# Recognition of a YciI family protein by an antibody Fv

The target is a YciI family protein from Roseobacteraceae, or possibly one domain of it. Its binding site spans strands, neighbouring loops and parts of helices, mixing charged and nonpolar side chains.

Target sequence: MKFVILFEDAPDADPDTRKTHMTRHLDFLERHSDKIEAAGPLSDTARLGRDGMWIVEADAEEDVDRLVQEDPFWPTGLRKSYAIIKWTQVYAAGSRLIAPS

Starting Fv: VH: QVQLVESGGGVVRPGRSLRLSCAASGFKLSYDNMNWVRQAPGKGLEWVAYINKGGSKKYYRDSVKGRFTISRDDSKNTLYLQMNSLRTEDTAVYYCAREKERLVYVKSPYDDSEVWGLGTTVTVSS VL: DIVMTQSPLSLSVTPGEPASISCRSSQSVLQWFGFSYLDWYLQKPGHSPQLLIYLASHRDSGVPDRFSGSGSGTEYTLKISRVEAEDVGVYYCMQWGLDSYTFGQGTKLEIK

Binder residues carry H: or L: for the heavy or light chain, and target residues have no prefix. Numbering is sequential along each chain and follows no antibody scheme. All structures and outcomes are computed, and none is confirmed by experiment.

## Step 1: H:Y31K + H:L103Q

In CDR-H1, H:Tyr31 lies against Pro11, Asp12 and Lys80, hydrogen bonding to Asp12 and, through its backbone, to Lys80. In CDR-H3, H:Leu103 touches Leu6, Arg50 and Ala83. Swap in H:Y31K + H:L103Q and the Fv ends up a far weaker binder in the prediction.

The variant cannot be placed reliably on the target. Both edits remove packing surface, so either could be responsible. The starting design stays.

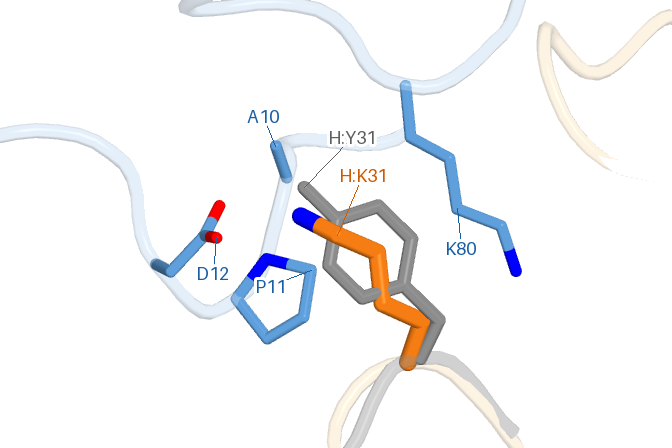
H:Y31K laid onto the earlier pose, with the old side chain gray, the new one orange, and target Ala10, Pro11, Asp12 and Lys80 blue. The close-ups each come from a single predicted structure, whose polar contacts are dashed; a bond that most other predictions lack is treated as absent in the text.

## Step 2: L:W32L

L:Trp32 of CDR-L1 rests on Leu48 in a target loop. In the L:W32L variant, the binder's predicted hold on the target is stronger.

Leucine touches the same residue, so the contacts alone do not explain the gain. A smaller nonpolar group may fit more easily. The edit is carried forward.

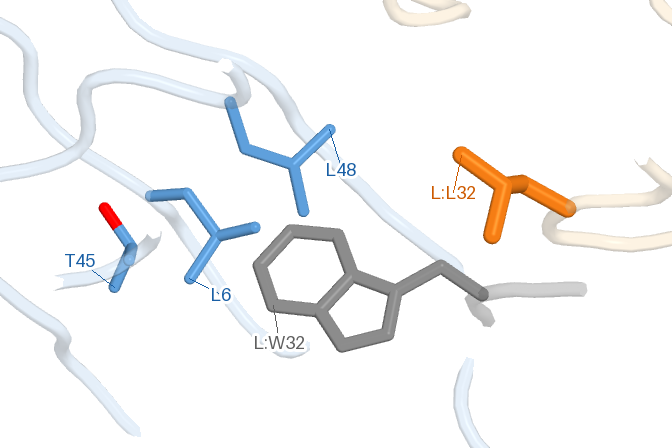
L:W32L with target Leu6, Thr45 and Leu48.

## Step 3: H:K107L

H:Lys107 of CDR-H3 forms salt bridges with the helical residues Glu61 and Asp65. It also lies against Tyr82, and their backbones share a hydrogen bond. H:K107L is expected to weaken binding greatly.

No dependable bound structure emerges. Leucine offers hydrocarbon but no charge, which makes the loss of the salt bridges the likely cause. Lysine stays.

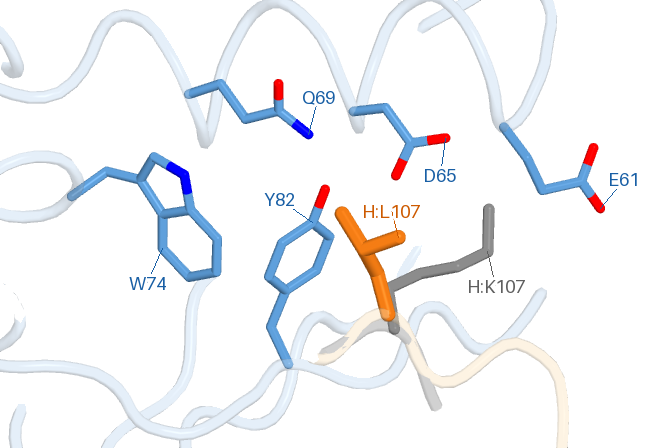
H:K107L with target Glu61, Asp65, Gln69, Trp74 and Tyr82.

## Step 4: H:S108Y

The neighbouring H:Ser108 hydrogen bonds to the backbone of Lys80 and touches Ser81. For modelled binding to the target, H:S108Y is harmful.

Tyrosine leans on Lys80 and Ser81 but loses the hydrogen bond. Its hydroxyl probably sits too far out to replace serine's, and the added packing seems not to compensate. The edit is dropped.

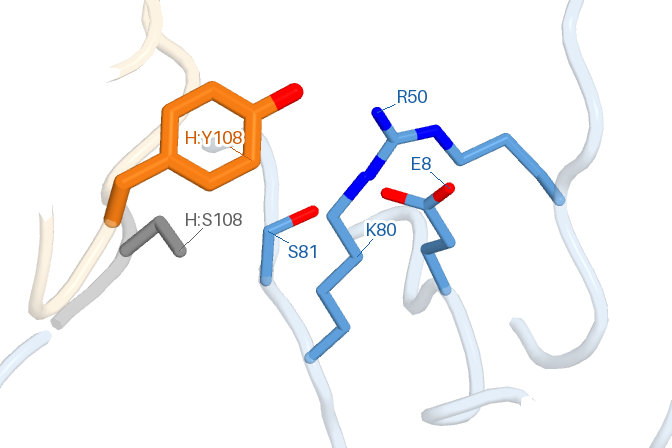
H:S108Y with target Glu8, Arg50, Lys80 and Ser81.

## Step 5: L:F33W

L:Phe33 of CDR-L1 contacts Ile85 on a target strand. Swap in L:F33W and the predicted binding ends up far weaker than that of the best design so far.

The new contacts are uncertain, but the larger indole ring may be too bulky for this nonpolar patch. The edit is not kept.

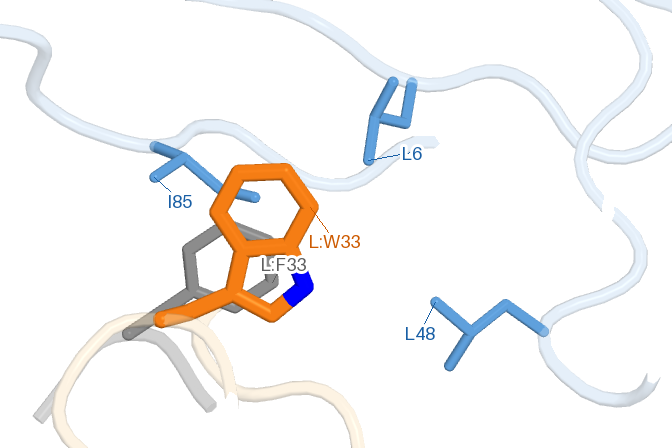
L:F33W with target Leu6, Leu48 and Ile85.

## Step 6: H:K107Q + H:S108W

H:Lys107 pairs with Glu61 and Asp65 and lies along Tyr82, while H:Ser108 meets Lys80 and Ser81. In the H:K107Q + H:S108W variant, the binder's computed hold is much weaker.

The prediction settles on no reliable arrangement. Lost charge at one position and added bulk at the next echo steps 3 and 4, although their shares cannot be separated here. Neither edit is kept.

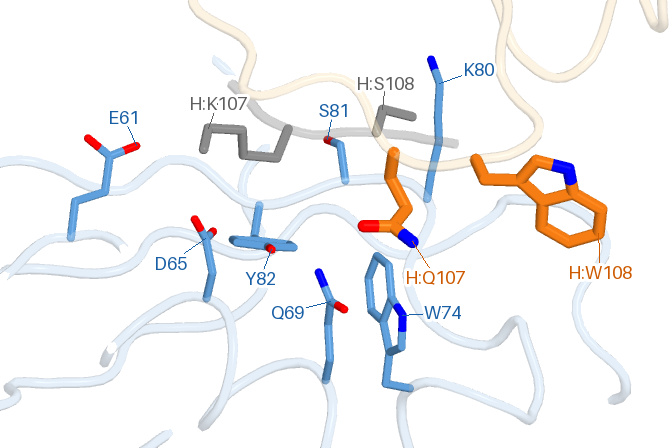
H:K107Q + H:S108W laid onto the earlier pose, with target residues including Glu61, Asp65, Lys80, Ser81 and Tyr82.

## Step 7: L:L98W + L:Y101R

In CDR-L3, L:Leu98 and L:Tyr101 both touch Arg47 and hydrogen bond to it, the leucine through its backbone. L:L98W + L:Y101R is expected to weaken binding sharply.

Without a trustworthy structure, the cause remains open. The new arginine could repel Arg47, and tryptophan could crowd the loop. Both edits are discarded.

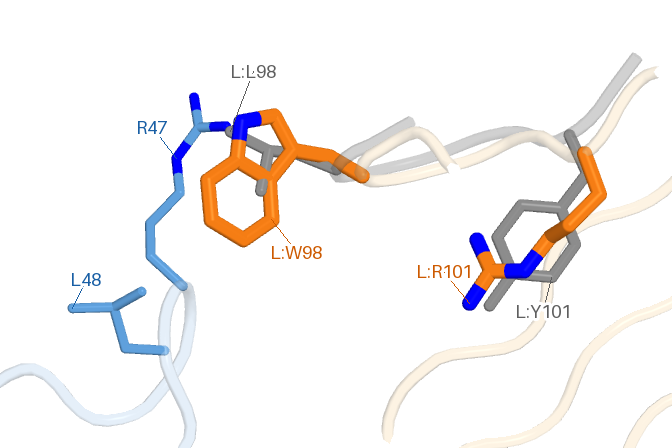
L:L98W + L:Y101R with target Arg47 and Leu48.

## Step 8: H:E101Q + H:S108F

H:Glu101 of CDR-H3 forms a salt bridge with Arg50 but also sits near the like charge of Glu8. H:Ser108 bonds to the Lys80 backbone. For predicted binding, H:E101Q + H:S108F is very harmful.

The variant's position on the target is unresolved. Glutamine would give up the salt bridge along with any repulsion, and phenylalanine lacks serine's hydroxyl. Either loss may matter, and the pair is set aside.

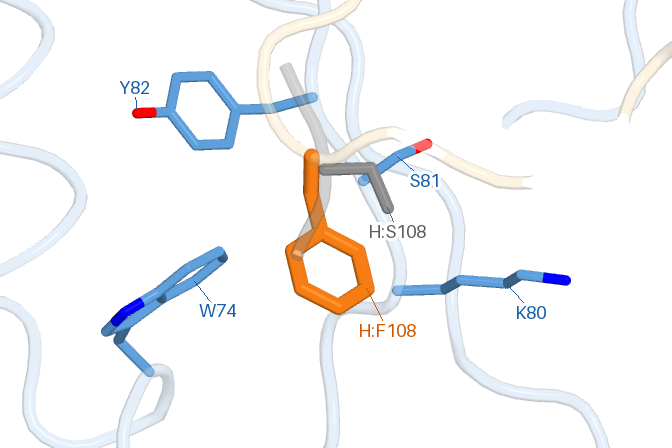
H:S108F with target Trp74, Lys80, Ser81 and Tyr82.

## Step 9: H:L103V

In the best design so far, H:Leu103 sits against Arg50 and Ala83. Swap in H:L103V and the Fv ends up a weaker predicted binder.

Valine keeps Arg50 but no longer reaches Ala83. L:Trp96 gains contact with Leu48, while the backbone hydrogen bonds from H:Tyr105 to Ile84 and from L:Leu98 to Arg47 disappear. The shorter side chain apparently shifts how the loops sit. Leucine stays.

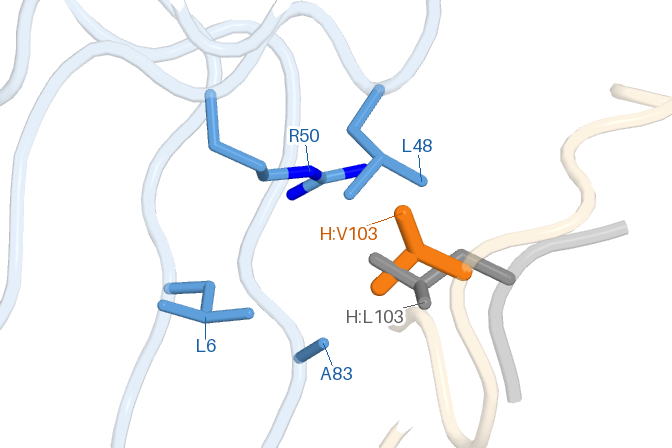
H:L103V with target Leu6, Leu48, Arg50 and Ala83.

## Step 10: H:L103K

Lysine now replaces the same leucine beside Arg50 and Ala83. In the H:L103K variant, the binder's modelled hold is far weaker.

No new contacts can be assigned with confidence. A positive charge plausibly suits neither the nonpolar surface nor the adjacent Arg50. The edit is dropped.

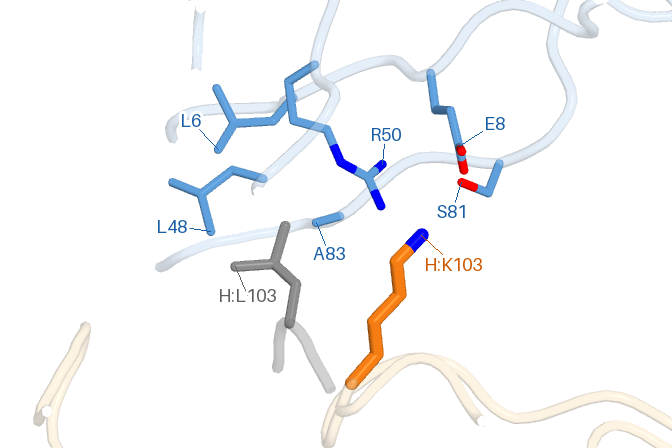
H:L103K laid onto the earlier pose, with target residues including Leu6, Leu48, Arg50 and Ala83.

## Step 11: L:G97N

L:Gly97 of CDR-L3 only grazes Arg47. L:G97N is expected to leave binding about as it is.

The asparagine's backbone hydrogen bonds to Arg47, but L:Leu98 loses its equivalent bond. Farther away, H:Lys107 gains packing against Asp65. Trading one backbone bond for another may explain the even result. Glycine stays.

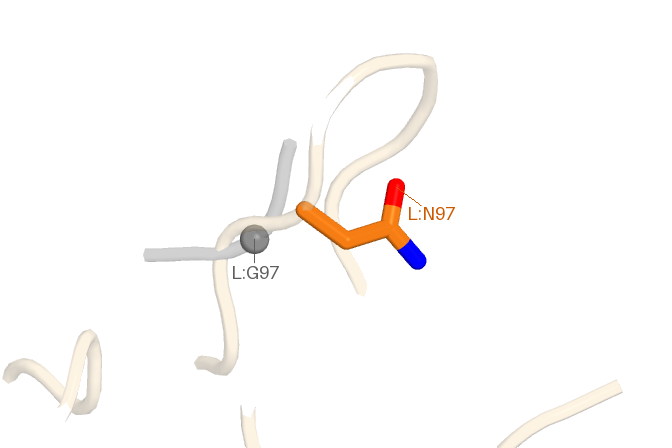
L:G97N, with no target residue close enough to be drawn.

## Step 12: H:Y105N + L:F33L

H:Tyr105 of CDR-H3 shares a main-chain hydrogen bond with Ile84, and L:Phe33 touches Ile85. For computed binding to the target, H:Y105N + L:F33L is highly beneficial.

H:Asn105 keeps the main-chain bond, packs against Ile84, and adds hydrogen bonds to Glu61 and the Ile84 backbone. L:Leu33 contacts Leu48 in place of Ile85. A short amide seems well matched to the polar groups along this strand, and leucine may ease the fit, but neither edit is tested alone. Both enter the best design so far.

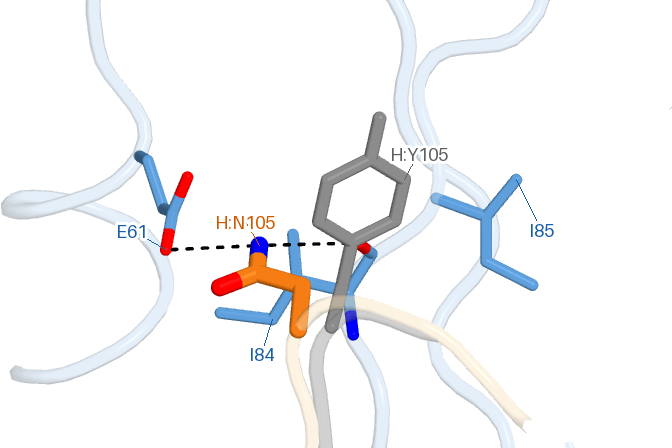
H:Y105N with target Glu61, Ile84 and Ile85.

## Step 13: H:V106D + L:L33H

H:Val106 of CDR-H3 lightly brushes Arg50, Ser81, Tyr82 and Ala83, while L:Leu33 rests on Leu48. Swap in H:V106D + L:L33H and the Fv ends up with much weaker predicted binding.

The bound geometry is uncertain. Both edits put polar groups where nonpolar ones stood, perhaps stripping them of water without supplying good partners. Neither is retained.

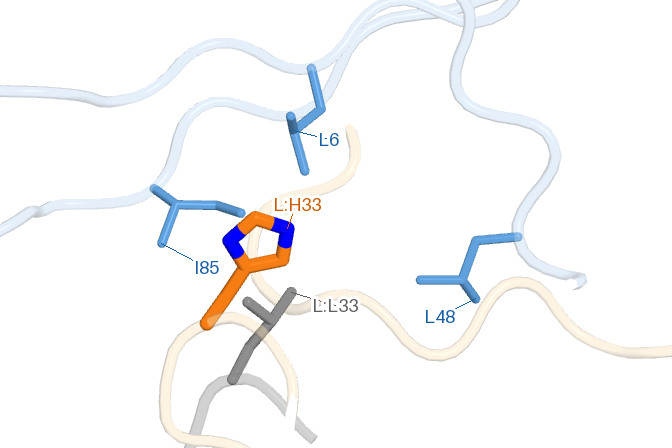
L:L33H with target Leu6, Leu48 and Ile85.

## Step 14: H:L103I + L:L33D

H:Leu103 now contacts Ala83, and L:Leu33 contacts Leu48. In the H:L103I + L:L33D variant, the binder's expected hold is far weaker.

There is no reliable complex to inspect. Aspartate beside a nonpolar patch is one plausible cause. Isoleucine, which like valine branches close to the backbone, is another. Both leucines stay.

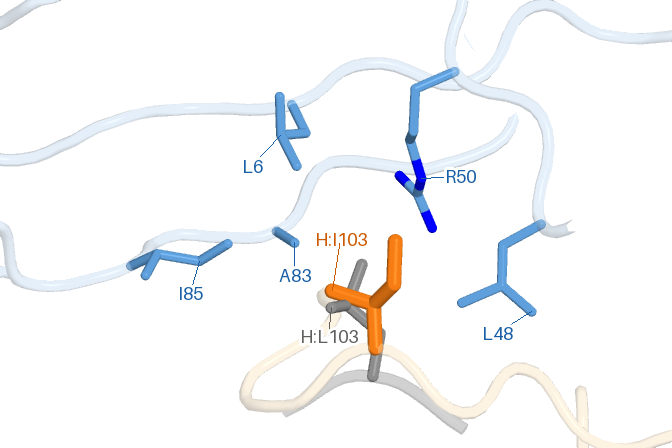
H:L103I with target Leu6, Leu48, Arg50, Ala83 and Ile85.

## Step 15: H:K57I + L:L98Y

H:Lys57 of CDR-H2 makes marginal contact with Ala46, and the backbone of L:Leu98 bonds to Arg47. H:K57I + L:L98Y is expected to leave binding essentially unchanged.

Isoleucine finds no lasting partner, while tyrosine preserves the backbone bond. H:Leu103 gains contact with Leu48, and L:Gly97 loses a backbone bond to Arg47. Neither edited side chain appears to contribute much in this setting, though opposing effects could cancel. The pair is not carried forward.

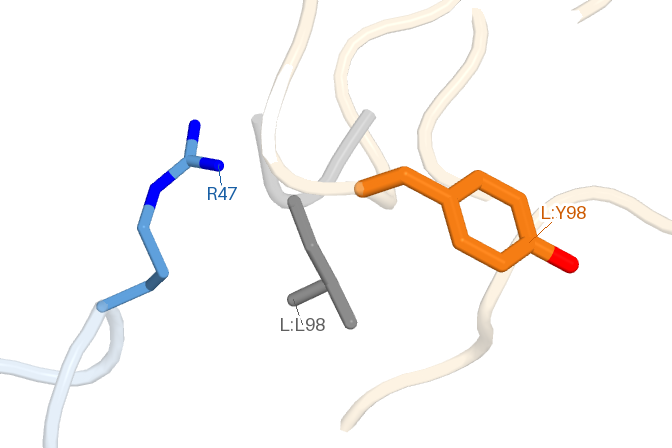
L:L98Y with target Arg47.

## Step 16: H:Y50L + L:Y101D

H:Tyr50 of CDR-H2 and L:Tyr101 both lie against Arg47, and the latter also hydrogen bonds to it. For predicted binding, H:Y50L + L:Y101D is beneficial.

H:Leu50 maintains the packing, and L:Asp101 forms a salt bridge with Arg47. H:Asn33 gains a hydrogen bond to the Arg47 backbone, and H:Lys53 touches Gly49 and bonds to its backbone. Meanwhile, L:Leu33 leaves Leu48 and L:Leu98 loses its bond to Arg47. Charge complementarity would fit both this result and step 7, although neither isolates it. Both edits are kept.

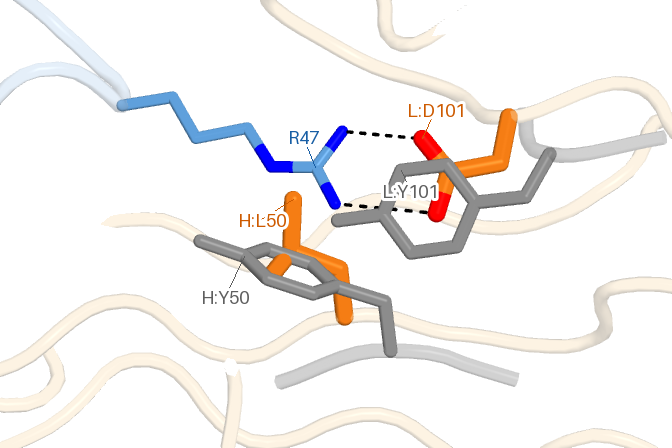
H:Y50L + L:Y101D with target Arg47.

## The resulting design

The best design overall carries H:Y50L + H:Y105N + L:W32L + L:F33L + L:Y101D. It is predicted to bind far better than the start, and its interface is modelled with confidence.

Final Fv: VH: QVQLVESGGGVVRPGRSLRLSCAASGFKLSYDNMNWVRQAPGKGLEWVALINKGGSKKYYRDSVKGRFTISRDDSKNTLYLQMNSLRTEDTAVYYCAREKERLVNVKSPYDDSEVWGLGTTVTVSS VL: DIVMTQSPLSLSVTPGEPASISCRSSQSVLQLLGFSYLDWYLQKPGHSPQLLIYLASHRDSGVPDRFSGSGSGTEYTLKISRVEAEDVGVYYCMQWGLDSDTFGQGTKLEIK

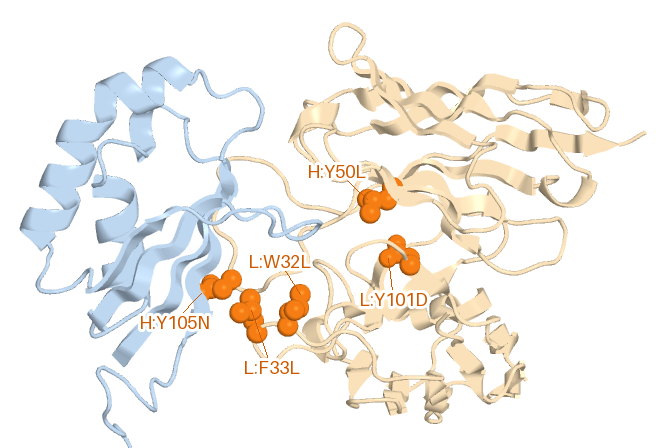
The whole final complex, with the target pale blue, the binder pale orange, and side chains that differ from the start as orange spheres.

## What this target wants from a binder

The predictions favor a CDR-H3 that pairs its backbone with Tyr82 and Ile84. Along this stretch, H:Lys107 supplies a positive charge for Glu61 and Asp65, and the small H:Ser108 bonds to the Lys80 backbone. H:Leu103 provides nonpolar reach to Leu48, Arg50 and Ala83. Single edits support those three choices, while the amide of H:Asn105 is favored as part of a pair.

At the target's Arg47 and Leu48 loop, the predictions favor acidic partners for the arginine, here L:Asp101 and H:Glu99, and moderately sized nonpolar side chains at L:32 and L:33. They also favor keeping H:Tyr31 against Pro11, Asp12 and Lys80, and H:Glu101 opposite Arg50, though these two are changed only in combination with other edits.

The predictions disfavor aromatic bulk at H:108, tryptophan at L:33, loss of charge at H:107, and a shorter or positively charged side chain at H:103. On the less direct evidence of paired edits, they also argue against polar residues at L:33, an acid at H:106, and a positive charge facing Arg47.